Nanobody mutants against alkylmercury lyase

A glutamate on a helix of alkylmercury lyase from Microbacteriaceae marked the site studied here, its charge standing out beside a run of small nonpolar side chains. The binder was a nanobody of 116 residues. All structures and outcomes below were computed, not measured.

Target sequence: MKAQVLVIHGCPSAGPATENLRAALAVVGTPETPIETVTISSNADAEGVSFSGSPTILIDGEDLFAGATRTRELSCRVYATAGGLSGWPSIEAIAAALRERRPRK

Starting nanobody: QLQLVESGGGLVQAGGSMRLSCAASGTSSLTLFGWHRQAPGKQRELVAKIIGDYTEYDDSVKGRFTISRDNTKNTVYLQMNSLKVEDTAVYYCAAIDLRGGYTEYWGQGTQVTVSS

Predicted complex (target, then binder):
């Protein structure tokens, strides 16, 4: 499993998103999974990957969350949470998405 | 290095309540805490875990036990309500620092005895 966090320069959500991904991986039983941070610096960078705004979490090159819309724009992503809109997903949301994506082999 | 010290155990009647405390040092926002228990003759089992705002419970304690953390005191709690005789065990606080080598740290344990 390959985990990536795609961020734009100076994204204030990059840290919280990476921390929550690390926590969620531990919660689902894979704490050792490496996380690669990828900086998206241009529209060309964004076109080369499944980027849907900063931060984007990819598992095996695909957006972790269903229904994400790719963008070429170097823009912030908004996540819906139980407490309202946020710049990053909750540990619970990431863990649930990880469990659904990997129902099993 | 993480150091964990449990307290709050003792004797309680079935149906009663008790709160366990785990004083922790050297922790961060990326420390995964758990309460485990080991009844006589049984294997140690996870009861509850917490990291950040995330909590998870074993099915046998859902609705009766609540794990929480006081970030200002570096203390993790286990509130145990509606206690049953089968909750009798030594309760251990455990932690993993996710910023490090993923070493598990354990407290010495606190006895909880539930009498009928």
């Amino acid at each position: 499993m390959k985990a990536q966090v795609l961020v734009i320069h100076g994204c204030p959500s990059a840290g919280p998103a990476t921390e929550n991904l690390r926590a969620a991986l531990a919660v689902v039983g894979t704490p050792e999974t490496p996380i690669e941070t990828v900086t998206i610096s241009s529209n060309a960078d964004a076109e080369g990957v499944s980027f849907s705004g900063s931060p984007t979490i990819l598992i095996d090159g695909e957006d972790l969350f269903a229904g994400a819309t790719r963008t070429r724009e170097l823009s912030c992503r908004v996540y819906a949470t139980a407490g309202g809109l946020s710049g990053w997903p909750s540990i619970e949301a990431i863990a649930a998405a990880l469990r659904e994506r990997r129902p099993r082999k | 290095q993480l150091q964990l010290v449990e307290s709050g155990g003792g004797l309680v009647q079935a149906g009663g309540s008790m709160r366990l405390s785990c004083a922790a040092s050297g922790t961060s926002s990326l420390t995964l805490f758990g309460w485990h228990r080991q009844a006589p003759g049984k294997q140690r089992e996870l009861v509850a875990k917490i990291i950040g705002d995330y909590t998870e419970y074993d099915d046998s304690v859902k609705g009766r036990f609540t794990i929480s953390r006081d970030n200002t005191k570096n203390t993790v709690y286990l509130q145990m309500n509606s206690l049953k005789v089968e909750d009798t065990a030594v309760y251990y606080c455990a932690a993993i620092d996710l910023r490090g080598g993923y070493t598990e740290y354990w407290g010495q344990g606190t006895q909880v005895t539930v009498s009928s």

Numbering runs sequentially along each chain and follows no antibody scheme. In the starting model, the glutamate, target Glu19, met binder Leu30 and Arg99. The binder's CDR2 lay against target Ala23, Val27, Ile91, Glu92 and the target's own Arg99, all in helices. CDR3 covered target Arg22 and Ala26 and reached the loop residues Pro31 and Glu32.

1. Y102S was a predicted gain for binding and was carried forward. In CDR3, Tyr102 had rested against target Pro31 and Glu32, whereas serine touched only Pro31 in this model. No new contact explained the gain, though a small side chain may have fitted more easily beside the target loop.

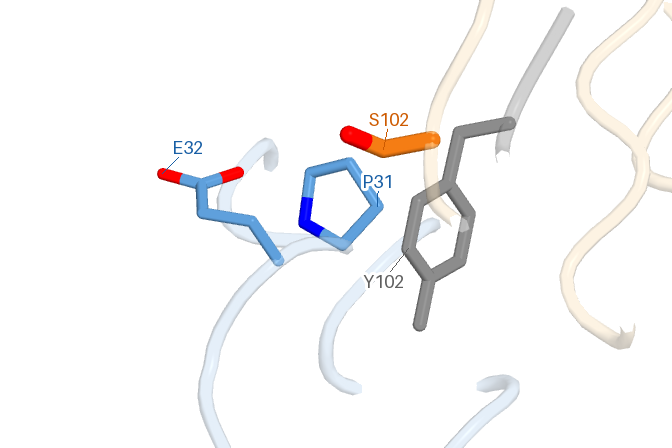
Y102S beside target Pro31 and Glu32, with the old side chain in gray, the new one in orange and target residues in blue. Here and below, any dashes link polar atoms that lie close in one sampled model; the description keeps to bonds found in a majority of the models.

2. With G52K, the binder was expected to bind more tightly, and the mutation was kept. Gly52 in CDR2 had made no lasting contact. Lysine formed a salt bridge with target Glu19, hydrogen-bonded to Asn20 and lay against Ile91. Its long hydrocarbon stem and charged tip probably suited this mix of nonpolar and polar neighbors.

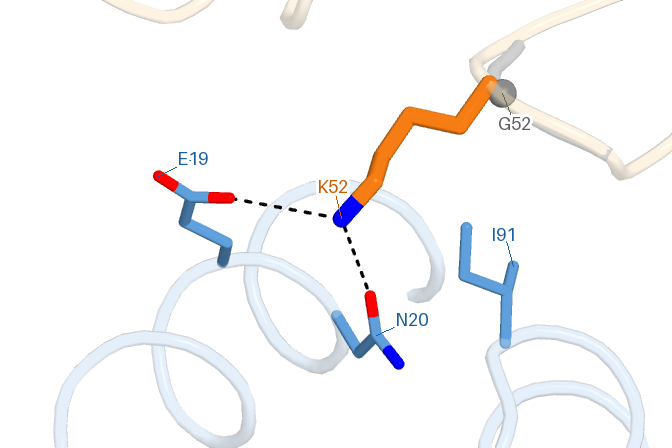
G52K with target Glu19, Asn20 and Ile91.

3. Mutant L32D/E56R/I96L behaved in the prediction as a severely compromised binder, with no reliable placement on the target. Binder Leu32 had covered target Ala26 and Val27, Glu56 had paired with target Arg99, and Ile96 had grazed target Pro31. A carboxylate on a nonpolar patch or repulsion between arginines could have been responsible, but neither was tested alone.

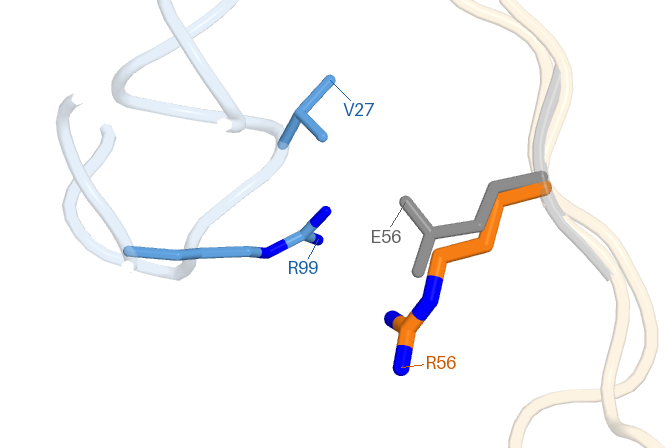
E56R overlaid on the earlier pose, near target Val27 and Arg99.

4. D53F was evaluated and predicted to bind more weakly than the best design so far. Asp53 in CDR2 had only brushed target Ile91, and phenylalanine found no stable contact despite that nonpolar neighbor. So small a change in contacts did not explain the loss.

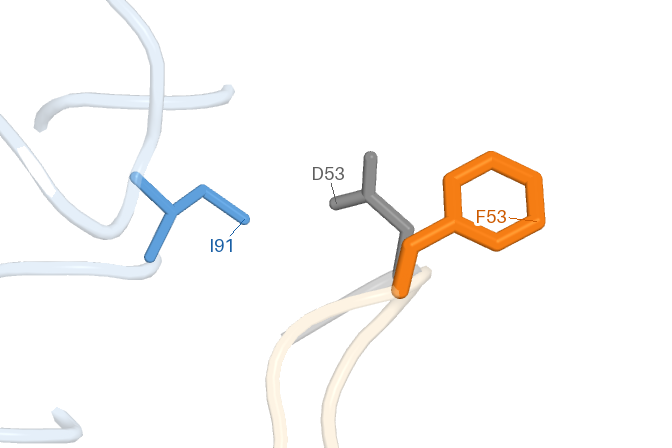
D53F near target Ile91.

5. Applied to the best design so far, K52N strongly disfavored predicted binding. Asparagine lost the salt bridge to target Glu19 and the hydrogen bond to Asn20, and scarcely reached Ile91. Polarity alone seemed a poor substitute for the length and positive charge of lysine.

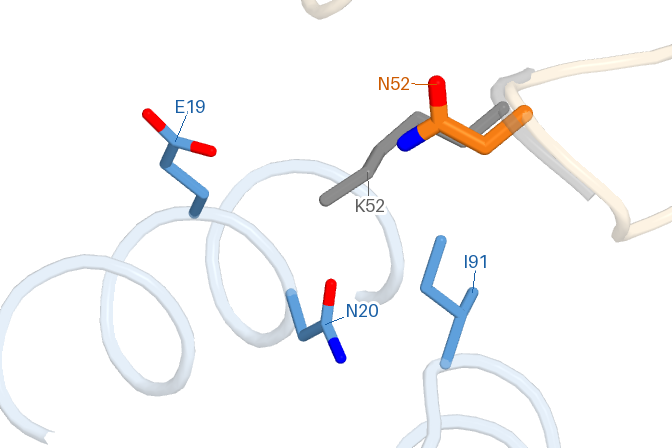
K52N with target Glu19, Asn20 and Ile91.

6. I51S/K52Q/L98Y was a large predicted loss for binding and left the binder's position uncertain. The mutations put a polar group where Ile51 had met target Ala23, removed the Lys52 charge facing target Glu19, and set a bulky ring where Leu98 had fitted against target Arg22 and Ala26. Any of these could have contributed.

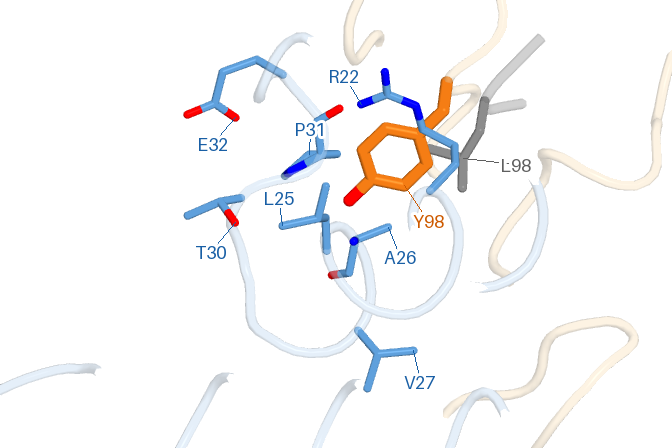
L98Y overlaid on the earlier pose, with target residues including Arg22, Ala26 and Pro31.

7. With L98E, the binder was expected to bind far less tightly, and no dependable complex emerged. Leu98 in CDR3 had nestled against target Arg22 and Ala26. Glutamate might have seemed a good partner for arginine, but the result suggested that this position relied on nonpolar packing.

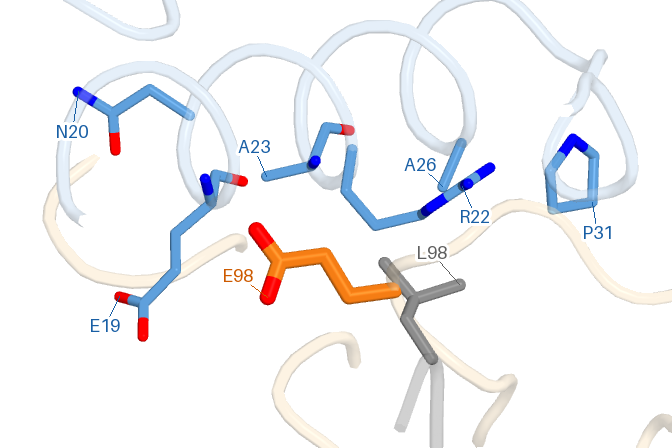
L98E overlaid on the earlier pose, with target residues including Glu19, Arg22 and Ala26.

8. Mutant L98Q was modelled as a badly compromised binder, also without a trustworthy pose. Glutamine is neutral, so negative charge could not account for both single mutants at this position. More likely, target Ala26 and the aliphatic stem of Arg22 needed a hydrophobic partner.

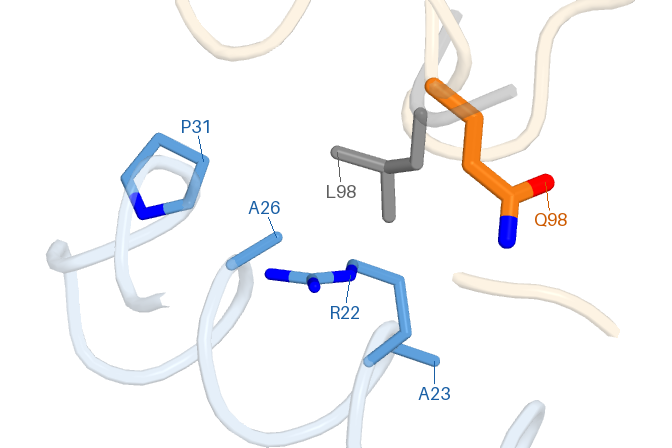
L98Q overlaid on the earlier pose, near target Arg22, Ala23, Ala26 and Pro31.

9. Introduced into the best design so far, L30R/K49E/Y54D heavily disfavored computed binding, and the interface could not be placed reliably. Binder Leu30 had touched target Glu19, Lys49 had hydrogen-bonded to the backbone of target Val27, and Tyr54 had spanned target Val27, Ile91 and Glu92. Losing the donor and the ring plausibly hurt, although the effects could not be separated.

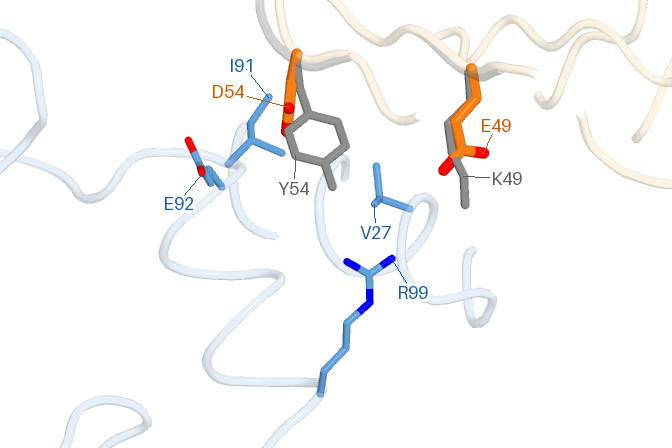
Y54D and K49E overlaid on the earlier pose, near target Val27, Ile91, Glu92 and Arg99.

10. I51T was a large loss for predicted binding, with no well-defined complex. Ile51 in CDR2 had sat on target Ala23. Threonine keeps the branched shape but is smaller and carries a hydroxyl, which was probably costly to bury against an alanine methyl group.

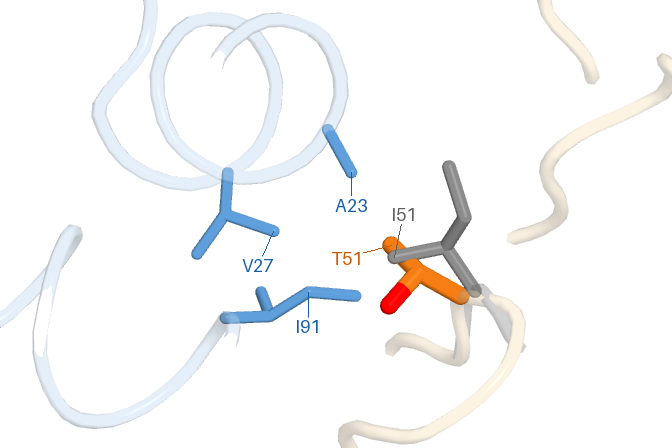
I51T overlaid on the earlier pose, near target Ala23, Val27 and Ile91.

11. With Y54G, the binder was expected to bind much less tightly and had no convincing pose. The Tyr54 ring in CDR2 had bridged target Val27, Ile91 and Glu92. Glycine removed that whole packing surface and may also have loosened the binder's backbone.

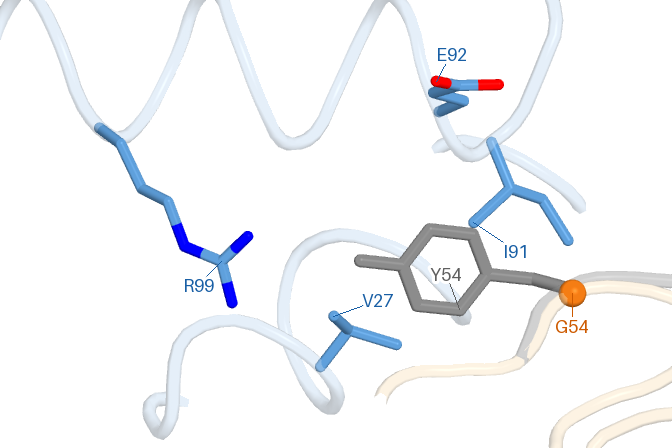
Y54G overlaid on the earlier pose, near target Val27, Ile91, Glu92 and Arg99.

12. Mutant I96F behaved as a compromised binder in the prediction. Phenylalanine in CDR3 pressed against target Pro31, which isoleucine had only skimmed. However, binder Ser102, which in the best design so far touched both target Pro31 and Glu32, lost those contacts. The larger ring apparently gained its place at a neighbor's expense.

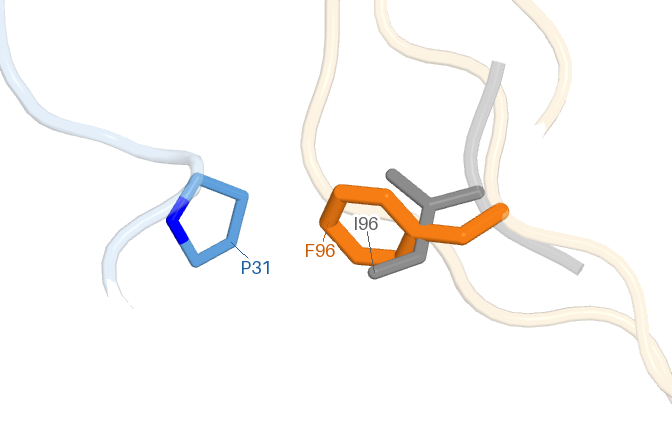
I96F beside target Pro31.

13. On evaluation, S102M was predicted to bind more weakly than the best design so far. Methionine stayed against target Pro31 but gave up Glu32. Together with the earlier comparison of tyrosine and serine, this suggested a preference for a small residue next to the target loop.

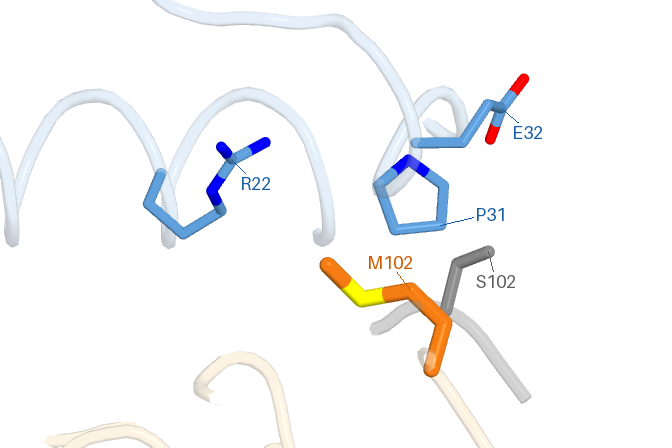
S102M with target Arg22, Pro31 and Glu32.

14. Applied to the best design so far, I51V/G100R/E104Q favored predicted binding, and all three mutations were kept. Val51 preserved the nonpolar contact with target Ala23, and binder Leu30 now also reached target Arg22. Arg100 and Gln104 made CDR3 more positive without engaging the target steadily. Either a subtle change in fit or longer-range attraction to target carboxylates might have helped, and no single mutation could be credited.

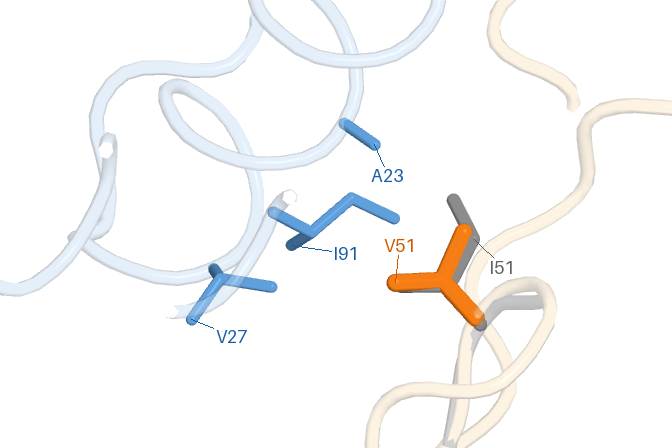
I51V with target Ala23, Val27 and Ile91.

15. L30G/K49D/E56V was a large computed loss for binding and yielded no reliable complex. It removed the leucine lying on target Glu19 and Arg22, the lysine bonded to the backbone of target Val27, and the glutamate paired with target Arg99. Binder Lys49 had sat near that same arginine, but any relief of repulsion evidently did not compensate.

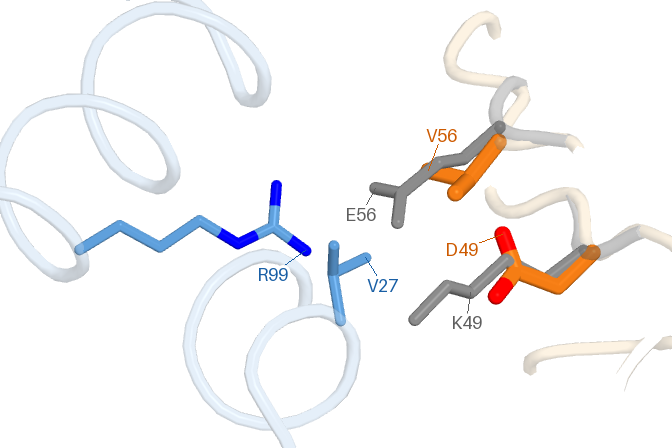
K49D and E56V overlaid on the earlier pose, near target Val27 and Arg99.

16. With L30F/S102Y/T103P, the binder was expected to bind far less tightly. Phe30 in CDR1 lost target Glu19 and Arg22, Tyr102 lost target Pro31 and Glu32, and position 103 still made no steady contact. New contacts appeared, including binder Val51 with target Ile91, but the salt bridge from Lys52 to target Glu19 broke. The binder seemed to have shifted, with no one mutation identifiable as the cause.

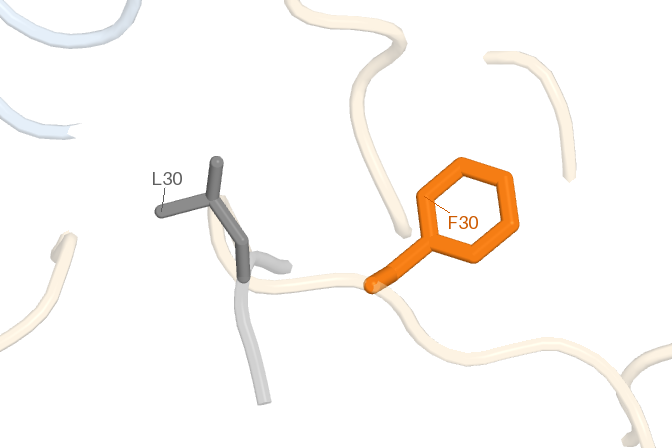
L30F, with the old binder overlaid on the new pose and no target residue close enough to be drawn.

17. Mutant Y54I was modelled as a severely compromised binder. Isoleucine retained target Val27 and Glu92 but missed Ile91. Binder Lys49 gained hydrogen bonds to the target backbone at Ala26 and Gly29, while Leu30 left target Arg22 and Lys52 lost its salt bridge to target Glu19. Hydrophobicity alone appeared insufficient, perhaps because the tyrosine's shape kept the wider interface aligned.

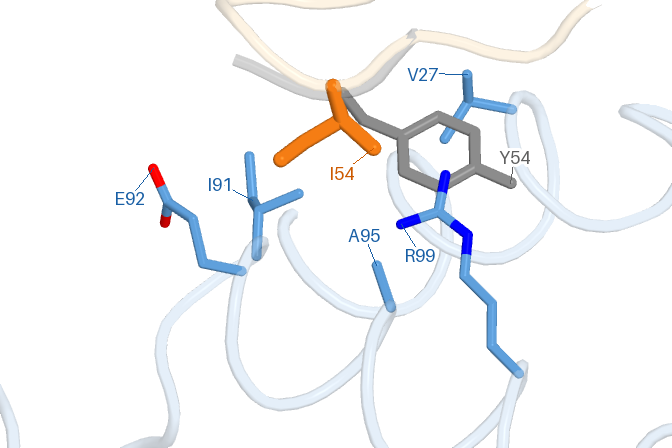
Y54I, with the old binder overlaid on the new pose, near target Val27, Ile91, Glu92, Ala95 and Arg99.

18. L30I/Y54W/R99K was evaluated and predicted to bind far more weakly than the best design so far, with no secure placement. Binder Leu30 had lain on target Glu19 and Arg22, Tyr54 had covered target Val27, Ile91 and Glu92, and binder Arg99 had formed a salt bridge with target Glu19. Each mutation kept the chemical class, so exact shape or reach probably mattered at one or more of these positions.

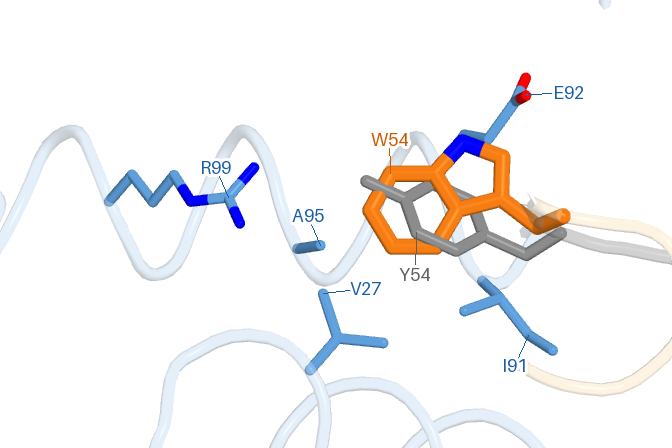
Y54W with target Val27, Ile91, Glu92, Ala95 and Arg99.

The best design overall was mutant 14, which carried I51V/G52K/G100R/Y102S/E104Q relative to the start. It ranked far above the starting design in predicted binding, and its interface was modelled with confidence.

Final sequence: QLQLVESGGGLVQAGGSMRLSCAASGTSSLTLFGWHRQAPGKQRELVAKIVKDYTEYDDSVKGRFTISRDNTKNTVYLQMNSLKVEDTAVYYCAAIDLRRGSTQYWGQGTQVTVSS

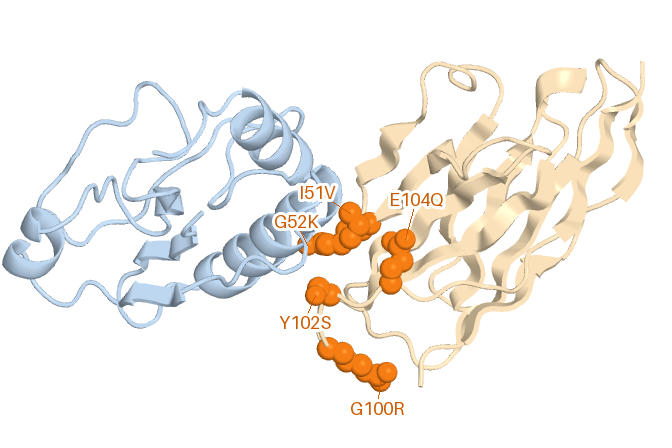
The final complex, with the target in pale blue, the binder in pale orange and side chains that differ from the start as orange spheres.

The predictions favored a nonpolar center flanked by matched charges. The center called for valine or isoleucine at binder position 51 over target Ala23, leucine at 98 against target Arg22 and Ala26, and tyrosine at 54 across target Val27, Ile91 and Glu92. A long, positive lysine was favored at 52, facing target Glu19, and a small serine at 102, beside the target loop. Binder Leu30, Leu32, Lys49, Glu56 and Arg99 also lined the interface, although they were mutated only in combinations, so the case for keeping each was less direct. The predictions argued against polar residues at 51 or 98, a shorter neutral residue at 52, loss of the tyrosine at 54, and added bulk at 53, 96 or 102.